User: My target is a BRCT domain-containing protein from Gammaproteobacteria: MASQKPTMILLSKTDLTEEEISQLSDAEAWQIIYSTRAKKVVDSRLQVCFTGFGTTEKNELTEMASANNFNVVKSVTKKLDFLVGGVNAGPKKLEKAEMQGVQVLTADQFKSLAETGEIPEVQVG
My starting design is a 66-residue minibinder: SERNERMLRILKFRIKKILMAPMSYEEKRRRLRRLLREARQAPEGVRRAMLESVMMGLYVLERAAQ

The predicted pose of the binder on its target:
């Protein structure tokens, strides 16, 4: 039976059930974890979705996101890290992001995050 | 929790960006110390991991400066 630590990792990082994991030795469990980590490194990028932008601006933002190791996705899911809203962002997508605890950024905030790691406050005047 | 895991992932991204950015050592140090203050205010369930991440970033910065 695998020890507590590799069991917790497998439950969180794979689709294996607790019963399936209980049938593994420590060596088998760690081998799966290592193999899974090698695959999962490619998918560890922060997820961002752009909404309410024209095609040209959306393409520019998408290129910047890809260049800065973001995963650009098309919908607001529970795994989304940021929703970036333009002037035409619909209230339904913004409401969904709020309900799921997804942080909403402006385009300028996203650019600053992607380039420098800073998320500036929104300025008025 | 999932919220705590998201906070940690975002923090690690920000640390990496600060370390890689074309800015001075002093500016990088100032920004990492600002993140350290943020980590001290984090929820209990993620605070230790966030503090450890920022401290590792500061360590990496100091080693690169030598």
């Amino acid at each position: 039976m695998a020890s507590q630590k590799p069991t917790m990792i497998l439950l969180s990082k794979t689709d294996l059930t607790e019963e399936e994991i209980s049938q593994l030795s420590d060596a088998e469990a760690w081998q799966i974890i290592y193999s899974t980590r090698a695959k999962k490194v490619v998918d560890s990028r922060l997820q961002v979705c752009f909404t309410g932008f024209g095609t040209t601006e959306k393409n520019e933002l998408t290129e910047m996101a890809s260049a800065n190791n973001f995963n650009v996705v098309k919908s607001v899911t529970k795994k989304l890290d940021f929703l970036v809203g333009g002037v035409n962002a619909g209230p339904k997508k913004l409401e969904k992001a709020e309900m799921q605890g997804v942080q909403v950024l402006t385009a300028d905030q996203f650019k600053s995050l992607a380039e420098t790691g800073e998320i500036p406050e929104v300025q008025v005047g | 929790s999932e919220r705590n895991e998201r906070m940690l992932r975002i923090l690690k991204f920000r640390i990496k960006k600060i370390l890689m950015a074309p800015m001075s050592y002093e500016e990088k140090r100032r920004r990492l110390r600002r993140l350290l203050r943020e980590a001290r205010q984090a929820p209990e369930g993620v605070r230790r991991a966030m503090l450890e991440s920022v401290m590792m970033g500061l360590y990496v910065l100091e080693r690169a400066a030598q």
Where do they meet?

Expert: Mostly along the binder's first helix. Its Ile10 and Phe13 cover a hydrophobic patch formed by target Leu46, Phe70, Phe82 and Leu113. Around them, binder Arg6, Arg14 and Lys17 hydrogen-bond to the target's backbone, while Arg9 and Arg34 pair with target Asp81 and Glu118. All structures and binding effects here are computed, not measured.

User: Call the best design so far the template, and compare each variant with it. Does p.Phe13Leu improve or worsen binding?

Expert: It is predicted to worsen it. Binder Phe13 rests against target Leu46, Phe70 and Leu113, whereas the leucine variant cannot be placed reliably. Leucine probably covers that patch less well than a ring.

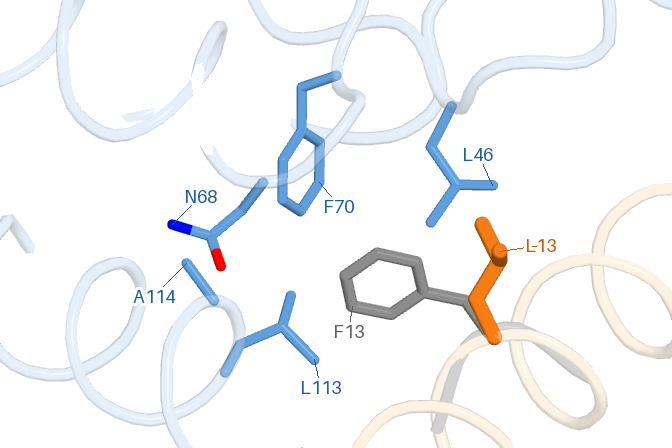
The p.Phe13Leu swap overlaid on the template's pose, with the old side chain gray, the new one orange, and target Leu46, Phe70 and Leu113 blue. Here and below, any dashes link polar atoms that lie close in one sampled model; the text follows the consensus of the predictions, so the two can differ.

User: Is p.Ile10Thr with p.Ser53Glu likely to strengthen binding?

Expert: No, the prediction is neutral, so the template stays. Threonine, branched like isoleucine, still meets target Phe82, and binder position 53, in the third helix, has no lasting contact either way. The binder shifts, bringing its Arg31 against target Glu118.

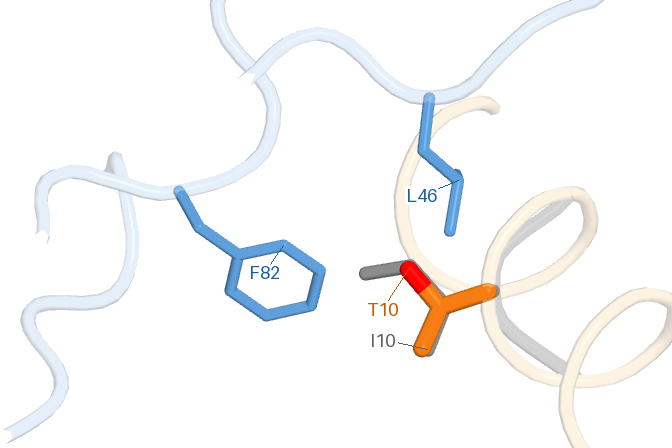
The p.Ile10Thr swap beside target Leu46 and Phe82.

User: Tell me plainly whether p.Phe13Tyr helps or harms binding.

Expert: It helps in the model, and this becomes the template. The ring keeps its three hydrophobic partners and adds a hydrogen bond to the backbone of target Asn68. That bond probably explains the gain, although binder Arg14 loses its packing against target Gly117.

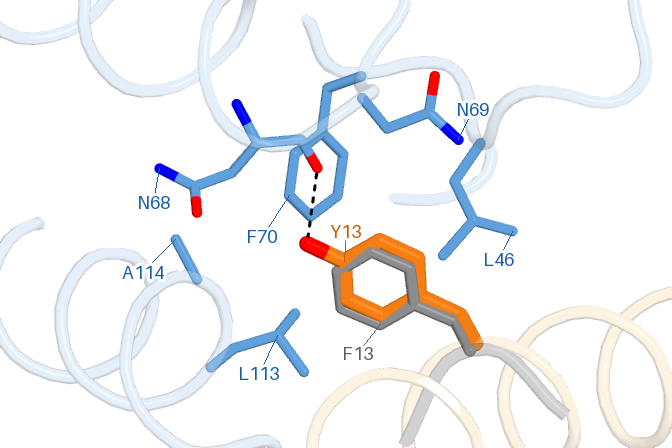
The p.Phe13Tyr swap among target Leu46, Asn68, Phe70 and Leu113.

User: Does p.Tyr13Ile reduce affinity?

Expert: Yes, predicted affinity falls sharply. No dependable bound arrangement emerges, presumably because isoleucine offers neither a ring for the hydrophobic patch nor a hydroxyl for target Asn68.

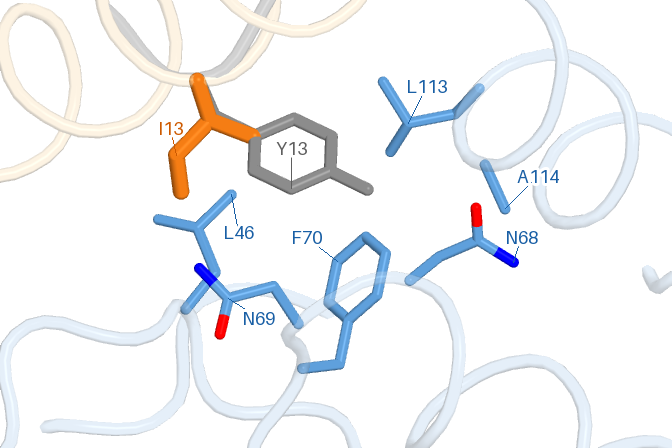
The p.Tyr13Ile swap overlaid on the template's pose, near target Asn68 and Phe70.

User: Is binding lost with p.Tyr13Leu plus p.Arg31His?

Expert: Yes, modelled binding declines steeply, and the binder's placement becomes uncertain. The swaps remove both the tyrosine ring and a second-helix arginine that hydrogen-bonds to target Thr116. Leucine's earlier result makes it a suspect, but histidine may contribute.

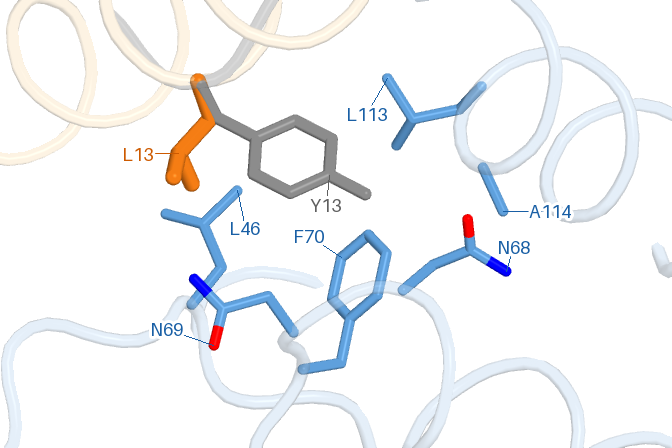
The p.Tyr13Leu swap overlaid on the template's pose, near target Leu46 and Leu113.

User: Can you tell me whether p.Lys17Glu improves or worsens binding?

Expert: It greatly worsens predicted binding. Binder Lys17 hydrogen-bonds to target Asn68 and the Ala114 backbone, lying along residues 114 to 117, where a target helix ends. With glutamate, no convincing complex appears. Exposed carbonyls at a helix end suit a positive charge, so a negative one is probably repelled.

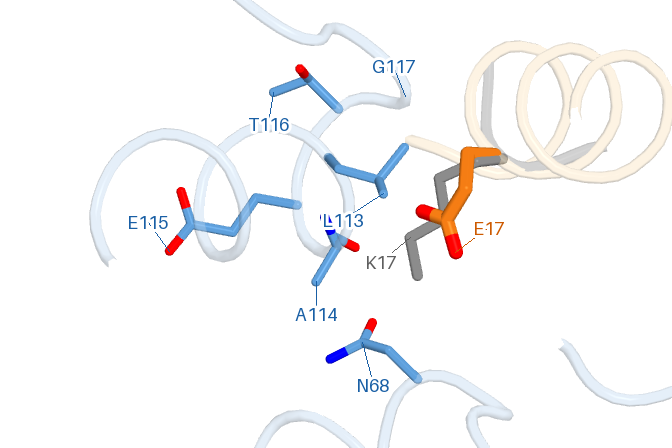
The p.Lys17Glu swap overlaid on the template's pose, near target Asn68 and Ala114.

User: Is p.Glu2Asp likely to strengthen binding?

Expert: No, it is computed to be neutral and is not kept. Binder Glu2, at the start of the first helix, only grazes target Lys78, so the shorter aspartate seems to give up little by losing touch.

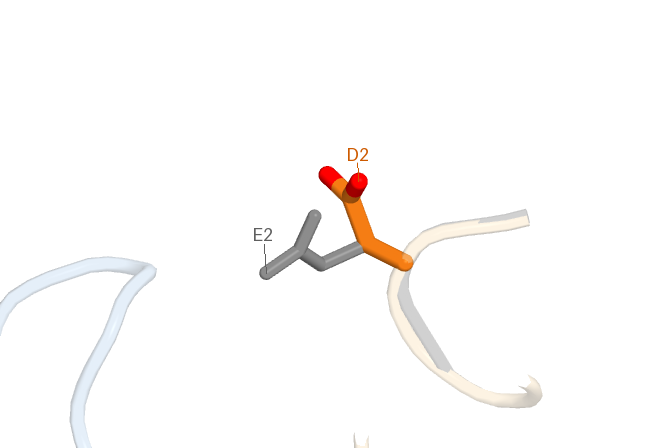
The p.Glu2Asp swap, with the template overlaid on the variant's pose.

User: Plainly, does p.Ile10Val with p.Tyr13Phe help or harm?

Expert: It harms expected binding. Valine keeps target Phe82 but no longer reaches Leu46, and phenylalanine keeps the ring contacts but drops the bond to target Asn68. Both losses may count, even though binder Arg14 settles back against target Gly117.

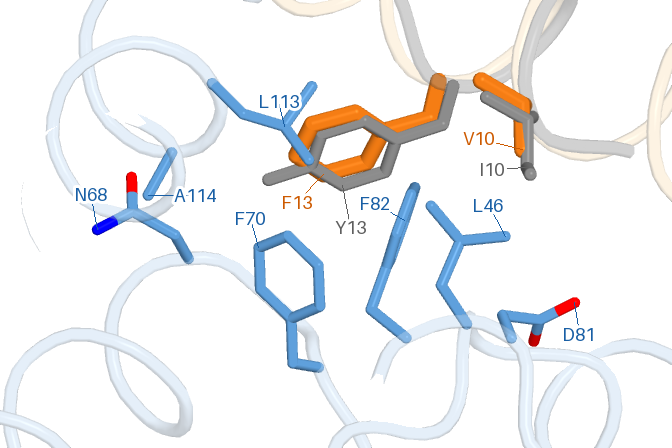
The p.Ile10Val and p.Tyr13Phe swaps near target Leu46, Asn68 and Phe82.

User: Does p.Glu5Ala with p.Ile18Thr reduce affinity?

Expert: No, it raises predicted affinity greatly, and both swaps enter the template. These first-helix positions are peripheral: residue 5 has no stable contact before or after, and Thr18 brushes target Thr116 and Gly117 where isoleucine brushes only Thr116. Elsewhere, binder Arg14 gains target Ile119, and binder Val60 gains target Met1 and Glu18. The swapped residues' own contacts don't explain so large a gain, and neither can be credited alone.

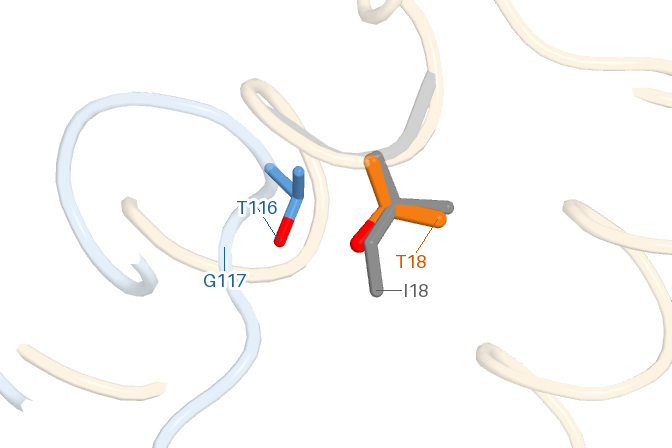
The p.Ile18Thr swap by target Thr116 and Gly117, with the template overlaid on the variant's pose.

User: Is binding lost with p.Arg6Tyr?

Expert: Yes, it declines in the prediction. Binder Arg6 hydrogen-bonds to the backbone of target Lys78, Leu80, Gln100 and Gly101, while tyrosine merely leans on target Lys79. Binder Arg3 takes over several of those bonds, which suggests that this spot suits arginine's multiple donors, but apparently it does not fully compensate.

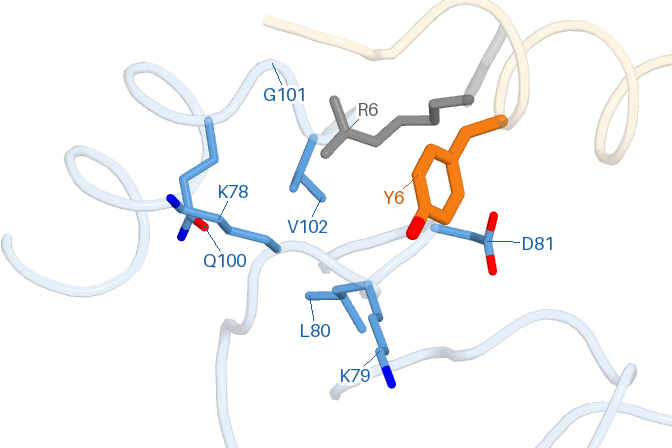
The p.Arg6Tyr swap among target Lys78, Lys79, Leu80 and Gly101.

User: Does p.Tyr13Trp improve or worsen binding?

Expert: It worsens computed binding severely. Tryptophan reaches the same hydrophobic trio but lacks the bond to target Asn68. Binder Arg6 also loses its bond to target Gly101, and Lys17 its packing against target Ala114, so the larger ring may unsettle the helix's fit.

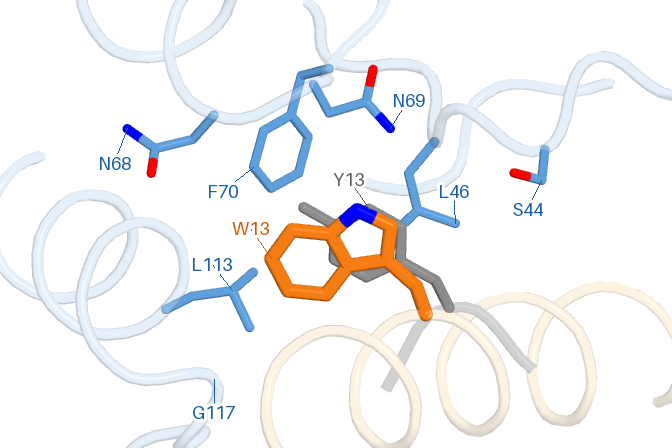
The p.Tyr13Trp swap among target Leu46, Phe70 and Leu113.

User: Is p.Ile10Phe with p.Tyr13Phe likely to strengthen binding?

Expert: No, it is expected to weaken it. Binder Phe10 reaches further, adding target Leu113 and Ile119, but the binder moves, and its positions 6, 13 and 14 lose backbone bonds to target Gly101, Asn68 and Gly117. The extra hydrophobic contact seems a poor trade.

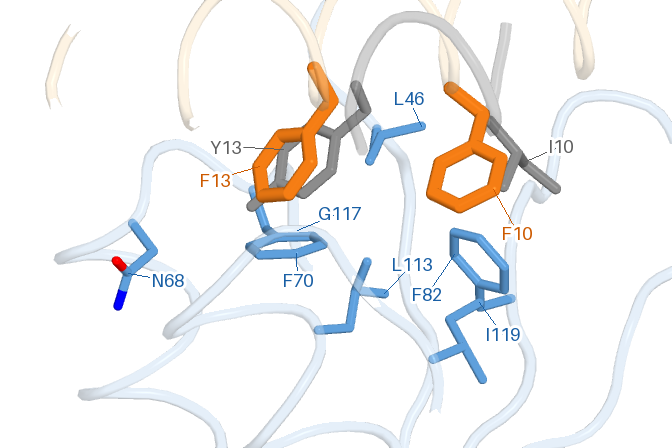
The p.Ile10Phe and p.Tyr13Phe swaps near target Phe82, Leu113 and Ile119.

User: Tell me plainly whether p.Arg14Leu with p.Lys17Arg helps or harms.

Expert: It harms predicted binding badly. The original pair grips the target between Leu113 and Ile119, with backbone bonds to Gly117 and Ala114, while the variant has no trustworthy placement. Leucine's side chain cannot hydrogen-bond, and arginine may fit lysine's niche poorly, but their effects are not separated.

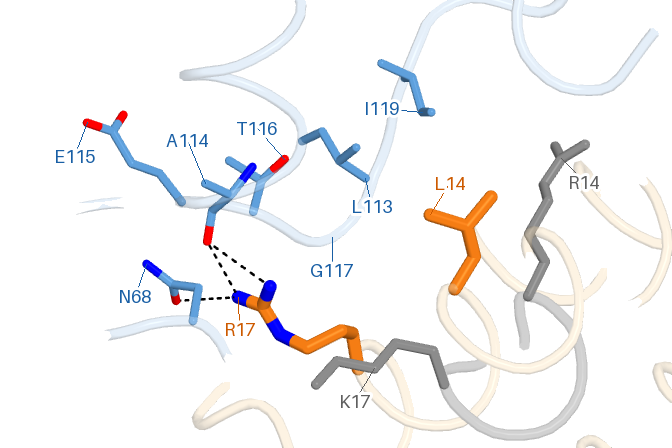
The p.Arg14Leu and p.Lys17Arg swaps near target Ala114 and Gly117.

User: Does p.Arg31Glu with p.Ala65Gly reduce affinity?

Expert: Yes, modelled affinity drops a long way. Binder position 31 loses its bond to target Thr116 and puts a negative charge beside target Glu118. The binder shifts, and its Lys16 lets go of target Leu11 and Thr14. Repulsion is a plausible cause, though glycine also gives up a faint contact with target Gln4 and may fray the third helix.

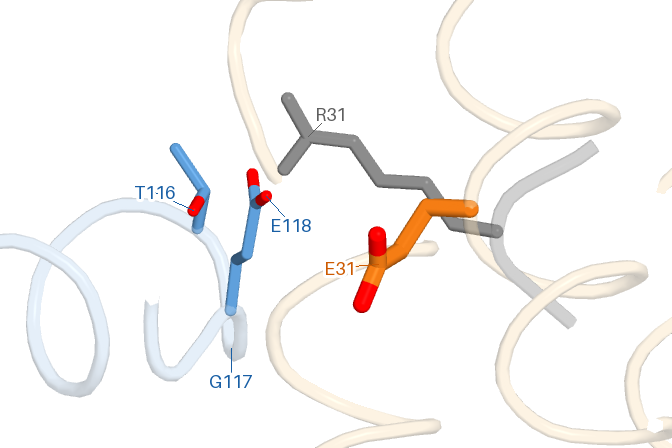
The p.Arg31Glu swap beside target Thr116 and Glu118.

User: Is binding lost with p.Leu11Ile plus p.Tyr59Val?

Expert: No, a gain is predicted, making this the template. Binder position 11, in the first helix, has no persistent target contact either way. In the third helix, valine gives up tyrosine's contact with target Met1. Binder Arg6 even loses bonds to target Lys78 and Gly101, so the contacts leave the gain unexplained.

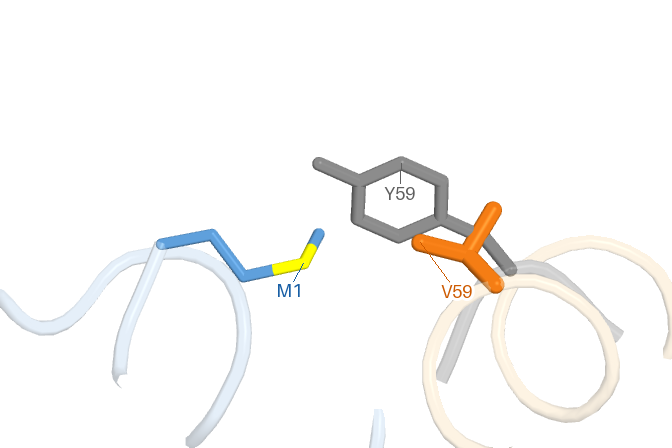
The p.Tyr59Val swap beside target Met1.

User: Can you tell me whether p.Lys12Ile with p.Ala49Ser improves or worsens binding?

Expert: It worsens it in the model. The binder shifts, and its position 12 goes from skimming target Thr17 and Glu18 to skimming Ala38, while position 49 stays off the interface. Losing a positive charge near Glu18 could matter, but such light contacts settle little.

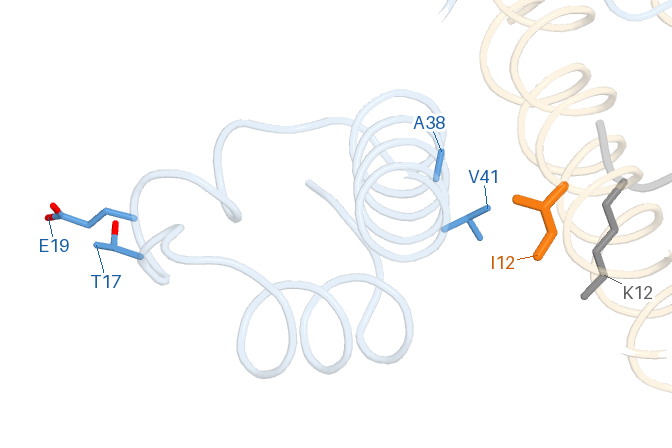
The p.Lys12Ile swap near target Thr17 and Ala38.

User: Is p.Arg9Gln with p.Arg14Met likely to strengthen binding?

Expert: No, it is predicted to weaken it greatly. Glutamine forfeits the salt bridge to target Asp81. Methionine preserves packing against target Leu113, Gly117 and Ile119, but not the backbone bond to Gly117. The charged tip of one or both arginines probably matters.

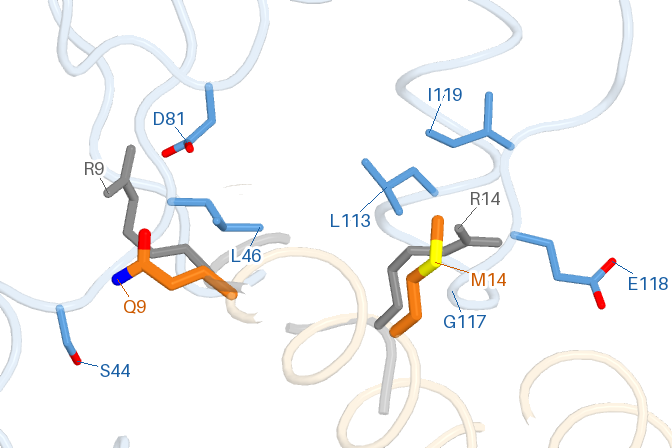
The p.Arg9Gln and p.Arg14Met swaps near target Asp81, Gly117 and Ile119.

User: Which design comes out best?

Expert: The one carrying p.Glu5Ala, p.Leu11Ile, p.Phe13Tyr, p.Ile18Thr and p.Tyr59Val, with a confidently modelled interface and far better predicted binding than the start: SERNARMLRIIKYRIKKTLMAPMSYEEKRRRLRRLLREARQAPEGVRRAMLESVMMGLVVLERAAQ

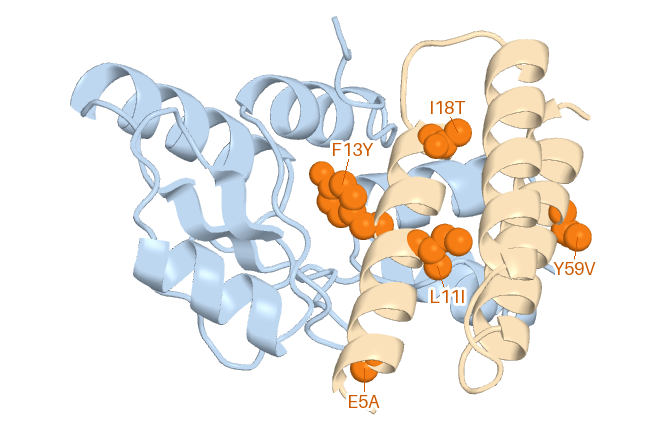
The final complex, with the target pale blue, the binder pale orange and the changed side chains as orange spheres.

User: What does this target want from a binder?

Expert: The predictions favor a helix with a hydrophobic centre and positively charged edges. Tyrosine is the best residue tried at binder position 13, covering target Leu46, Phe70 and Leu113 while bonding to the Asn68 backbone. Position 10 suits a modest branched side chain, such as isoleucine, against target Phe82.

Around that centre, they favor keeping binder Arg6, Arg14 and Lys17 for backbone hydrogen bonds, Arg9 for target Asp81, and Arg31 and Arg34 for target Glu118. Of these, only positions 6 and 17 are tested alone, and Arg34 is never varied. They disfavor leucine, isoleucine or tryptophan at position 13, a negative charge at 17 and probably 31, and trading hydrogen bonds for hydrophobic bulk.